# Design review: a minibinder against bacterial acetate kinase

The starting design is a 94-residue minibinder that lays a β-sheet across helices and loops of bacterial acetate kinase. All structures and binding outcomes here are computed predictions, not laboratory measurements.

Target sequence: MDRLTPLAPLHQPRSLAPIRTLAALRPDLPQVGCFDTAFHQTIDPIVSRFALPRKYDAQGIRRYGFHGLSYEYIAGRLKAMSPALAAKRTIVAHLGNGASLCAMRDGRSFDTTMGFSALDGLVMGTRCGAIDPGVLLYFVLERGIAGEALQHMLYEESGLLGISGISGDMRTLEASDSPHAREAVELFAFRAAREAAALANTLGGLECLVFTAGIGERSAPVRKAICERLDWLGVAIDEPANAAHAEIISRPNSKVEIRVVATDEESIIARHTRMQGNA

Starting design: SSRTTVMFVGENDEGRVIVIVNVIIGEGDEALVIVEVKIRKNGDSDYDPMSRMFFVPLSDVETDEALERLMKKIADELNKKYGVNLKRIARRRN

Backbone model:
Amino acid sequence: MDRLTPLAPLHQPRSLAPIRTLAALRPDLPQVGCFDTAFHQTIDPIVSRFALPRKYDAQGIRRYGFHGLSYEYIAGRLKAMSPALAAKRTIVAHLGNGASLCAMRDGRSFDTTMGFSALDGLVMGTRCGAIDPGVLLYFVLERGIAGEALQHMLYEESGLLGISGISGDMRTLEASDSPHAREAVELFAFRAAREAAALANTLGGLECLVFTAGIGERSAPVRKAICERLDWLGVAIDEPANAAHAEIISRPNSKVEIRVVATDEESIIARHTRMQGNA
Amino acid sequence: SSRTTVMFVGENDEGRVIVIVNVIIGEGDEALVIVEVKIRKNGDSDYDPMSRMFFVPLSDVETDEALERLMKKIADELNKKYGVNLKRIARRRN
Repeated sequence: MDRLTPLAPLHQPRSLAPIRTLAALRPDLPQVGCFDTAFHQTIDPIVSRFALPRKYDAQGIRRYGFHGLSYEYIAGRLKAMSPALAAKRTIVAHLGNGASLCAMRDGRSFDTTMGFSALDGLVMGTRCGAIDPGVLLYFVLERGIAGEALQHMLYEESGLLGISGISGDMRTLEASDSPHAREAVELFAFRAAREAAALANTLGGLECLVFTAGIGERSAPVRKAICERLDWLGVAIDEPANAAHAEIISRPNSKVEIRVVATDEESIIARHTRMQGNA
Repeated sequence: SSRTTVMFVGENDEGRVIVIVNVIIGEGDEALVIVEVKIRKNGDSDYDPMSRMFFVPLSDVETDEALERLMKKIADELNKKYGVNLKRIARRRN
């Protein structure tokens, strides 16, 4: 039986701070109905299953995915731009301090890189992403690293920070002349591209690639490094457009349309607040 | 299966905190609780999620009263951990 233990391990939008609105709306207000489902609950069971004994899947130990507010926003933006764009087999790369990819079509999730937890998947600022579970067993069984110490190592000391020895901040690493900073950035881009290929397989191909969130919106070098590793899928980046952070950064002859789209999780939060009838 | 989602908002010295709690009732005799804590530091444009998962007995979530007690316990623990005053902004069952 699980218990409710202390949880492990934190300005205001321009007009309607959800905090100010929420203070007026008291927590005891009656519920008016079902609220939002997780964006990734549309993922086919075979995609979400872990290769563990069946009883753990029956208990709900499977892929859930994260960044759902961001992906919901991007899905809405693509649909508003055009139904044809929304119908494309799309990978959205939410590349921020936490990072994940989502395989998306017609505003629905088909696959994503985060798993049971937000630790899984891509290399992140301080989080390791996916690693060989045998490494974890080695740390526990042979090195005697305790549960909380291991959790701290994987969540706080790993990723870009752990590889570079300098920082978990991509901007800092891009400005550094350290070989370890270059290695960290290269691994980040490699892992993003590798997982993009896996998600393209789930989609049966790739027609659109969207970069969003802090790194995705702001780092032309990271976008270029990822796209170059995907050239075999027909991804062809327009370097002047990429450097200018244009909305479309693919070349005209690219088989995959490449876009930079700013995400706005606040607008999705505000929308869900209004749907509760408390606005 | 069924899913109940509750969303909270708060703020601390470092920035803004959103908490999304998903309570999932599947085939087992327990409910899975997924707590996502999203932090947007002052000066940043996006939230960074962290997560914790645990199971509770179905009795903890099968009535509105039990569910509200669970949500209060989660919010109280997170308020202490992050130095915030979380306010519920939404609840949905599906």

The binder's T5, M7 and A90 gather around target F35, while its I24, L32 and I34 cover target Y64. Its R16 and R40 form salt bridges with target E266, and its D48 pairs with target R127.

Each mutant is made from, and compared with, the best design so far, called the incumbent. Residues belong to the binder unless marked as the target's.

## M7F, I24G, I39A and R40L

Modeling suggests that with M7F, I24G, I39A and R40L the binder loses a great deal of affinity, so the incumbent stays. Beforehand, M7 rests on target F35, I24 rests on target Y64, R40 pairs with target E266, and I39 has no consistent partner on the target. The mutant cannot be placed reliably, so its contacts are unknown. Lost packing, lost charge or a sheet weakened by glycine could each contribute.

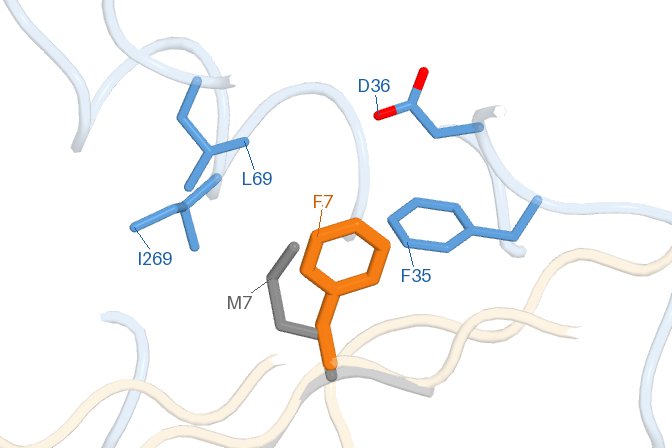
M7F, overlaid on the earlier design's pose, with the old side chain gray, the new one orange, and target F35, D36, L69 and I269 blue. In every panel, a dashed line is a polar contact in that particular model; the text goes by what most predictions agree on, which may be fewer bonds.

## L32N

The L32N mutant is predicted to bind less avidly than the incumbent and is dropped. On strand 3, leucine sits against target G60, Y64 and F116. Asparagine trades that packing for a hydrogen bond to the backbone of target G60, and the binder shifts. This aromatic patch probably prefers a nonpolar partner.

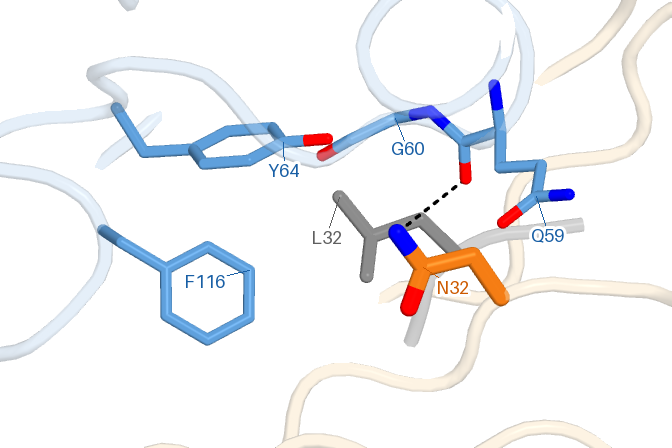
L32N beside target Q59, G60, Y64 and F116.

## P49L

P49L, placed in the incumbent, seems inconsequential for predicted binding and is not kept. This strand 4 side chain moves from target H67 to target F66 and A118, while its backbone still bonds to target R127. Neighboring Y47 and D48 lose hydrogen bonds, which may offset any gain in packing.

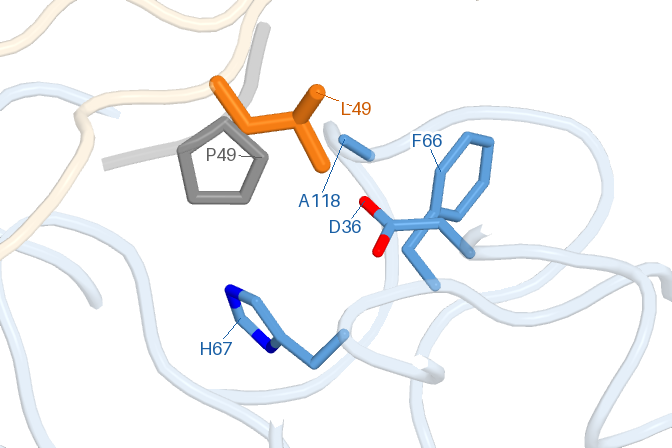
P49L near target D36, F66, H67 and A118.

## S1G, E36P, K38Y and P49L

If S1G, E36P, K38Y and P49L go ahead, the incumbent is expected to be outperformed, so all four are carried forward. On strand 3, Y38 gives up the lysine's salt bridge to target E265 but keeps its contact with target L69, adding hydrogen bonds to that residue's backbone and to target D36. P36 retains contact with target F66 and also meets target D36, where removing a nearby negative charge may help.

L49 lies against target F66 and H67, and position 1 stays off the interface. In the adjusted pose, D46 gains a salt bridge to target R218. Since P49L alone makes little difference, the strand 3 pair is the likelier source of the gain, though neither mutation is isolated.

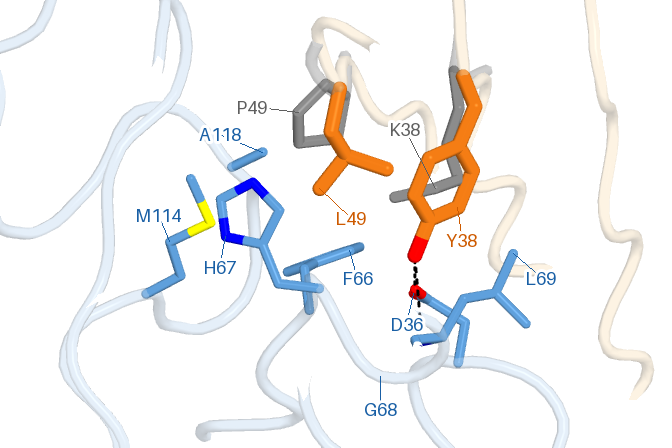
K38Y and P49L among target D36, F66, H67, G68, L69 and A118.

## R92Y

The R92Y mutant's modeled grip on the target is tighter than before, making it the incumbent. On strand 5, arginine leans only on target F35. Tyrosine fits among target V32, F35, H272 and Q276 and hydrogen bonds to the histidine. Its ring appears to fill this partly nonpolar site more fully, outweighing the contact A90 loses with target F35.

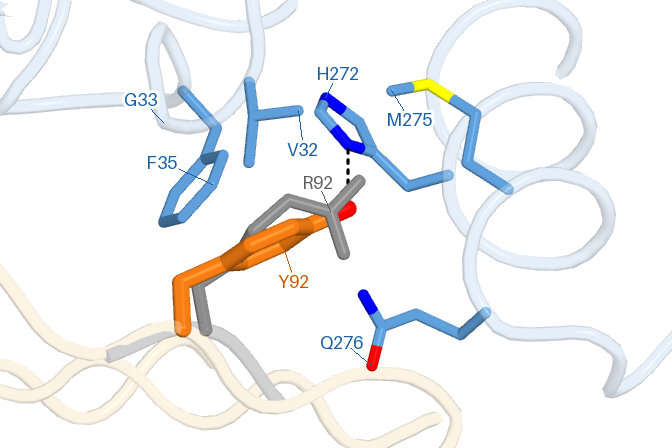
R92Y with target V32, G33, F35, H272, M275 and Q276.

## L49P and Y92R

Modeling suggests that the reversions L49P and Y92R cost affinity, and they are rejected. P49 keeps the backbone bond to target R127 and touches target H67 and A118. R92 replaces the tyrosine's broad contacts with a hydrogen bond to the backbone of target G33. The earlier single mutants point to position 92 as the probable cause.

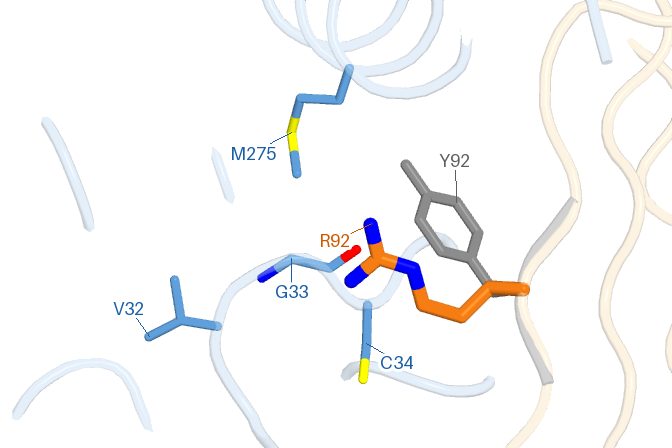
Y92R near target V32, G33, C34 and M275, with the old binder overlaid on the new pose.

## R16K and N22G

The mutant carrying R16K and N22G, both on strand 2, is expected to bind less avidly, so the incumbent stands. K16 preserves the salt bridge to target E266 but not the arginine's packing against it. G22 loses the asparagine's faint contact with target T37. These small changes explain little, although glycine may also loosen the strand.

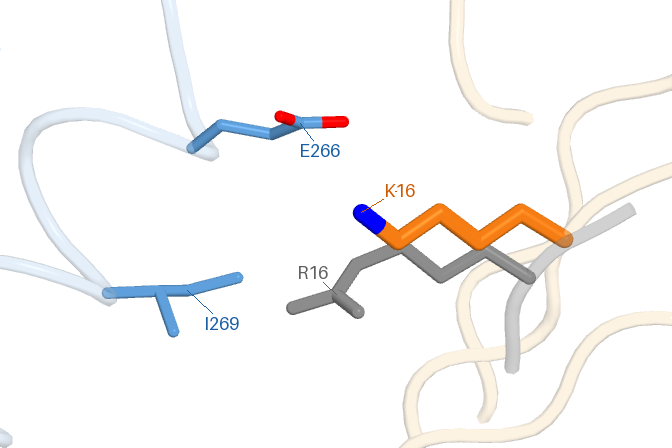
R16K beside target E266 and I269.

## N22E and M53Q

Together, N22E and M53Q seem favorable to predicted binding, and both enter the incumbent. Where asparagine only grazes target T37, the longer glutamate lies against it and hydrogen bonds to its side chain and to the backbone of target D36 and T37. I34 also reaches target T37. On strand 4, Q53 touches target F116 and S117 just as methionine does. The new contacts suggest N22E matters more, but it is not tested alone.

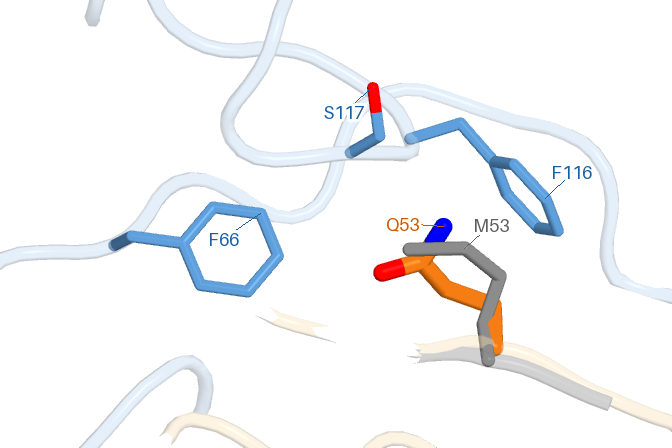
M53Q beside target F66, F116 and S117.

## R16K

With R16K alone, the predicted grip is no tighter or looser than before, and arginine stays. Lysine keeps both the salt bridge and the packing with target E266, so either positive side chain appears adequate. This casts suspicion on N22G in the earlier pair, although the background has since changed.

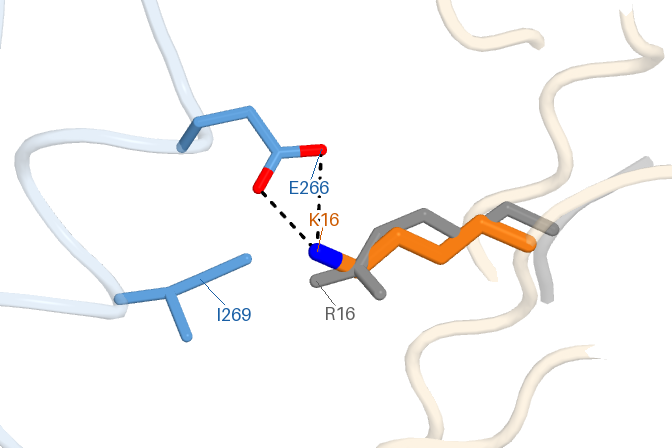
R16K with target E266 and I269.

## F55Y and R93E

Modeling suggests that the binder retains its affinity with F55Y and R93E, and neither is adopted. On strand 4, Y55 gains a hydrogen bond to the backbone of target Q59 but loses the phenylalanine's contact with target I61, plausibly an even trade. Position 93 goes from no lasting contact to brushing target P18.

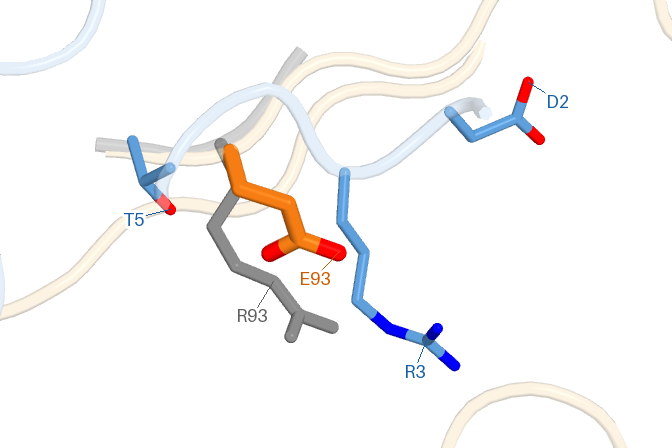
R93E with target D2, R3 and T5.

## Y38F

The Y38F mutant is predicted to bind less avidly than the incumbent, so tyrosine remains. Phenylalanine still rests on target D36 and L69, but the hydrogen bonds to target D36 and to the backbone of target G68 and L69 disappear. Only the hydroxyl is removed, which is good evidence that these bonds add something the ring cannot supply.

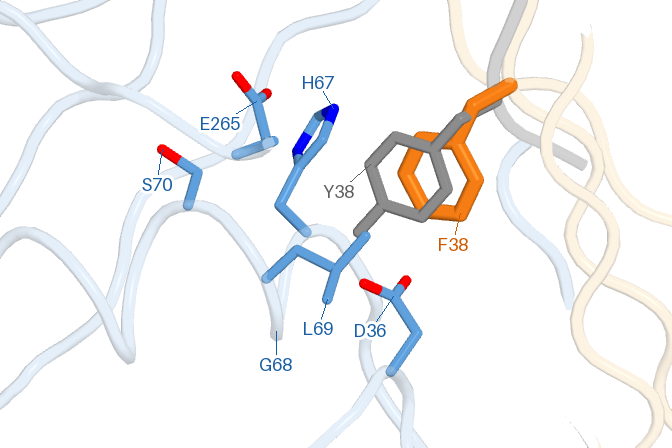
Y38F among target D36, H67, G68, L69, S70 and E265.

## R3F, R16Q, I20V and R91E

If R3F, R16Q, I20V and R91E go ahead, the incumbent is expected to remain the better binder, so they are discarded. On strand 1, F3 cannot make the arginine's hydrogen bonds to target T37 and Q41. Neutral Q16 loses the salt bridge to target E266, and the shorter V20 keeps target F35 but no longer reaches target D36 or L69. E91 preserves the backbone bond to target Q276. Any of the losses could contribute.

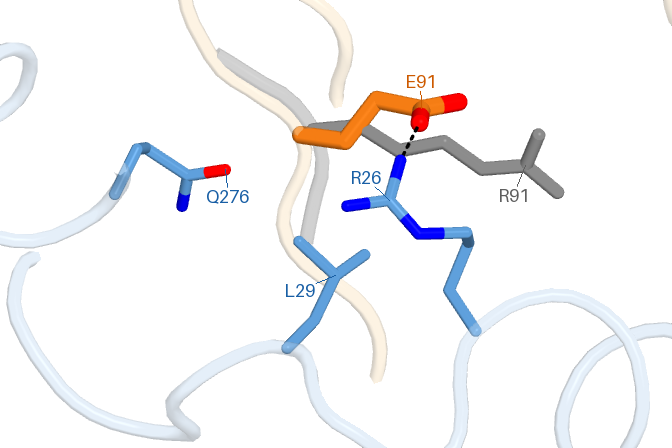
R91E with target R26, L29 and Q276, the old binder overlaid on the new pose.

## R91E and Y92R

With R91E and Y92R, the computed grip is about as tight as before, and the incumbent is unchanged. Position 91 again bonds to target Q276 through its backbone, which needs no particular side chain. R92 lacks the tyrosine's packing on target V32 and H272, but here lies along target G33 and F35 and hydrogen bonds to target H272 and Q276. That is a fuller fit than arginine finds earlier, so the tyrosine's advantage appears to depend on context.

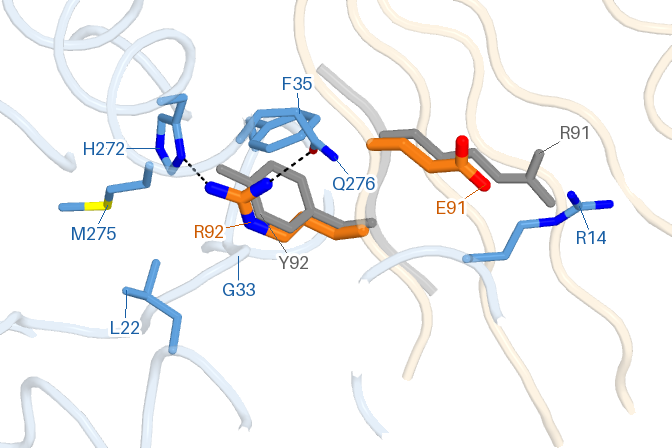
Y92R and R91E with target G33, F35, H272, M275 and Q276.

## E27A and I89V

Modeling suggests that affinity holds steady with E27A and I89V, which are not carried forward. Loop position 27 only skims target A58 in either form. On strand 5, V89 keeps the backbone bond to target N278 and adds contact with target T273, to no evident benefit.

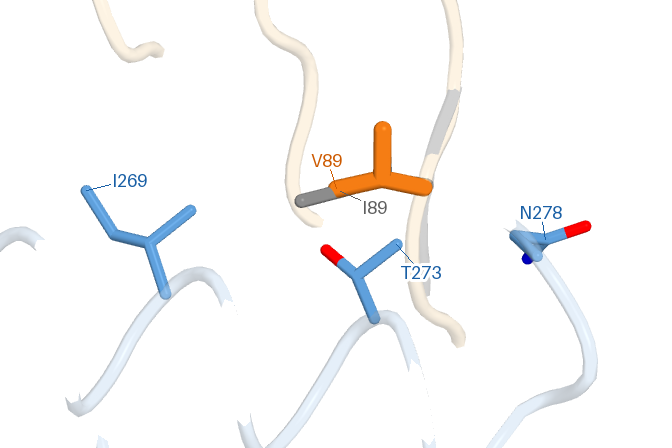
I89V near target I269, T273 and N278.

## R16E and I89L

The mutant with R16E and I89L is predicted to bind less avidly and is set aside. E16 puts a negative charge beside target E266, turning a salt bridge into a likely repulsion. L89 loses the backbone bond to target N278 and makes only glancing contact with target I269 and T273. Charge reversal is a natural explanation, but the mutations are not separated, and E22 and Y92 also lose hydrogen bonds as the binder moves.

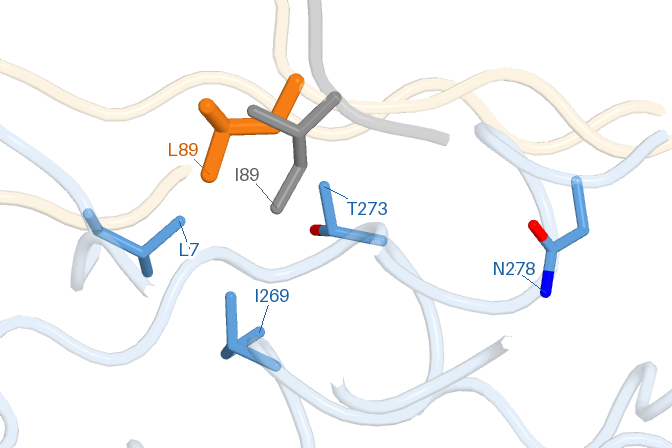
I89L with target L7, I269, T273 and N278.

## T5S, G15E, M50Y and I89V

T5S, G15E, M50Y and I89V seem jointly inconsequential for predicted binding, and none is kept. S5 still touches target F35, and E15 gains a salt bridge to target R3 where glycine has no contact. Y50 stays on target R127 while exchanging target Y155 for target L4. V89 meets target T273 but loses the backbone bond to target N278. Gains and losses may cancel, or each may simply be small.

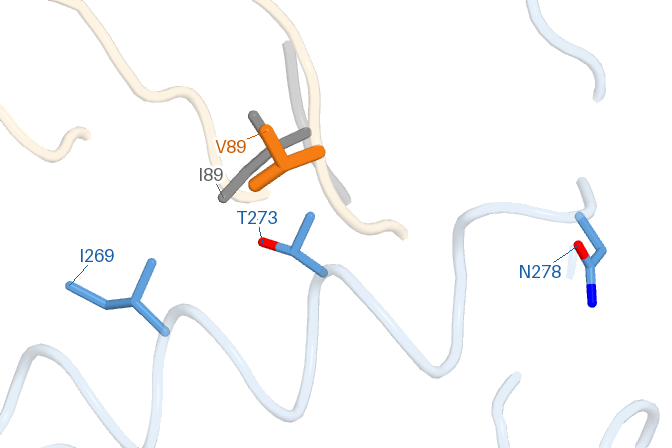
I89V beside target I269, T273 and N278.

## I18M and I24A

If I18M and I24A go ahead, the incumbent is predicted to be the better binder, so both strand 2 isoleucines stay. M18 keeps contact with target I269 and extends to target E265, whereas A24 no longer reaches target Y64. The binder shifts, and its R3 and I20 lose contacts. Uncovering target Y64 is a plausible cause, though an effect of methionine cannot be excluded.

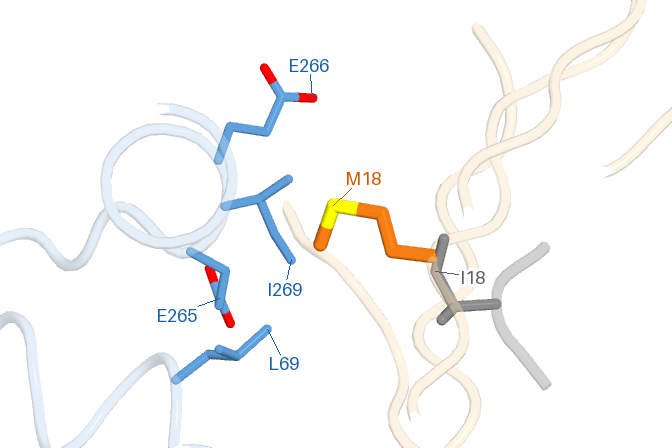
I18M near target L69, E265, E266 and I269.

## The final design

The best design carries S1G, N22E, E36P, K38Y, P49L, M53Q and R92Y. It is predicted to bind far better than the starting design, and its interface is modeled with confidence.

Final sequence: GSRTTVMFVGENDEGRVIVIVEVIIGEGDEALVIVPVYIRKNGDSDYDLMSRQFFVPLSDVETDEALERLMKKIADELNKKYGVNLKRIARYRN

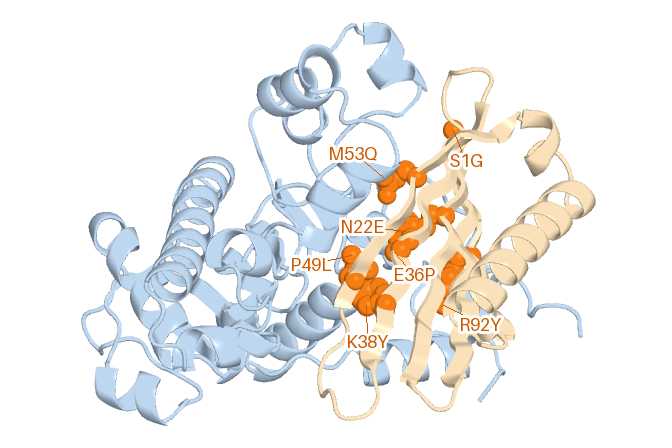
The final complex, with the target pale blue, the binder pale orange, and side chains that differ from the start as orange spheres.

## What this target wants from a binder

The predictions favor a sheet that covers the target's exposed aromatic residues and hydrogen bonds to the backbone nearby. Single mutations give the firmest guidance: nonpolar leucine at 32 against target Y64 and F116, tyrosine at 38 with its hydroxyl toward target D36, G68 and L69, and tyrosine at 92 by target F35 and H272, although arginine matches it in one background.

Combined mutations suggest glutamate at 22 for target T37, proline at 36 beside target D36, and a sizable nonpolar side chain at 24 for target Y64. Position 16 appears to want a positive charge facing target E266, whether arginine or lysine. The pairing of D48 with target R127 persists but is untested, while positions 27, 49, 55, 91 and 93 appear tolerant of the substitutions tried.

The predictions disfavor asparagine at 32 and loss of the hydroxyl at 38. With less certainty, they also argue against glycine at 22, small side chains at 24, and a neutral or acidic residue at 16.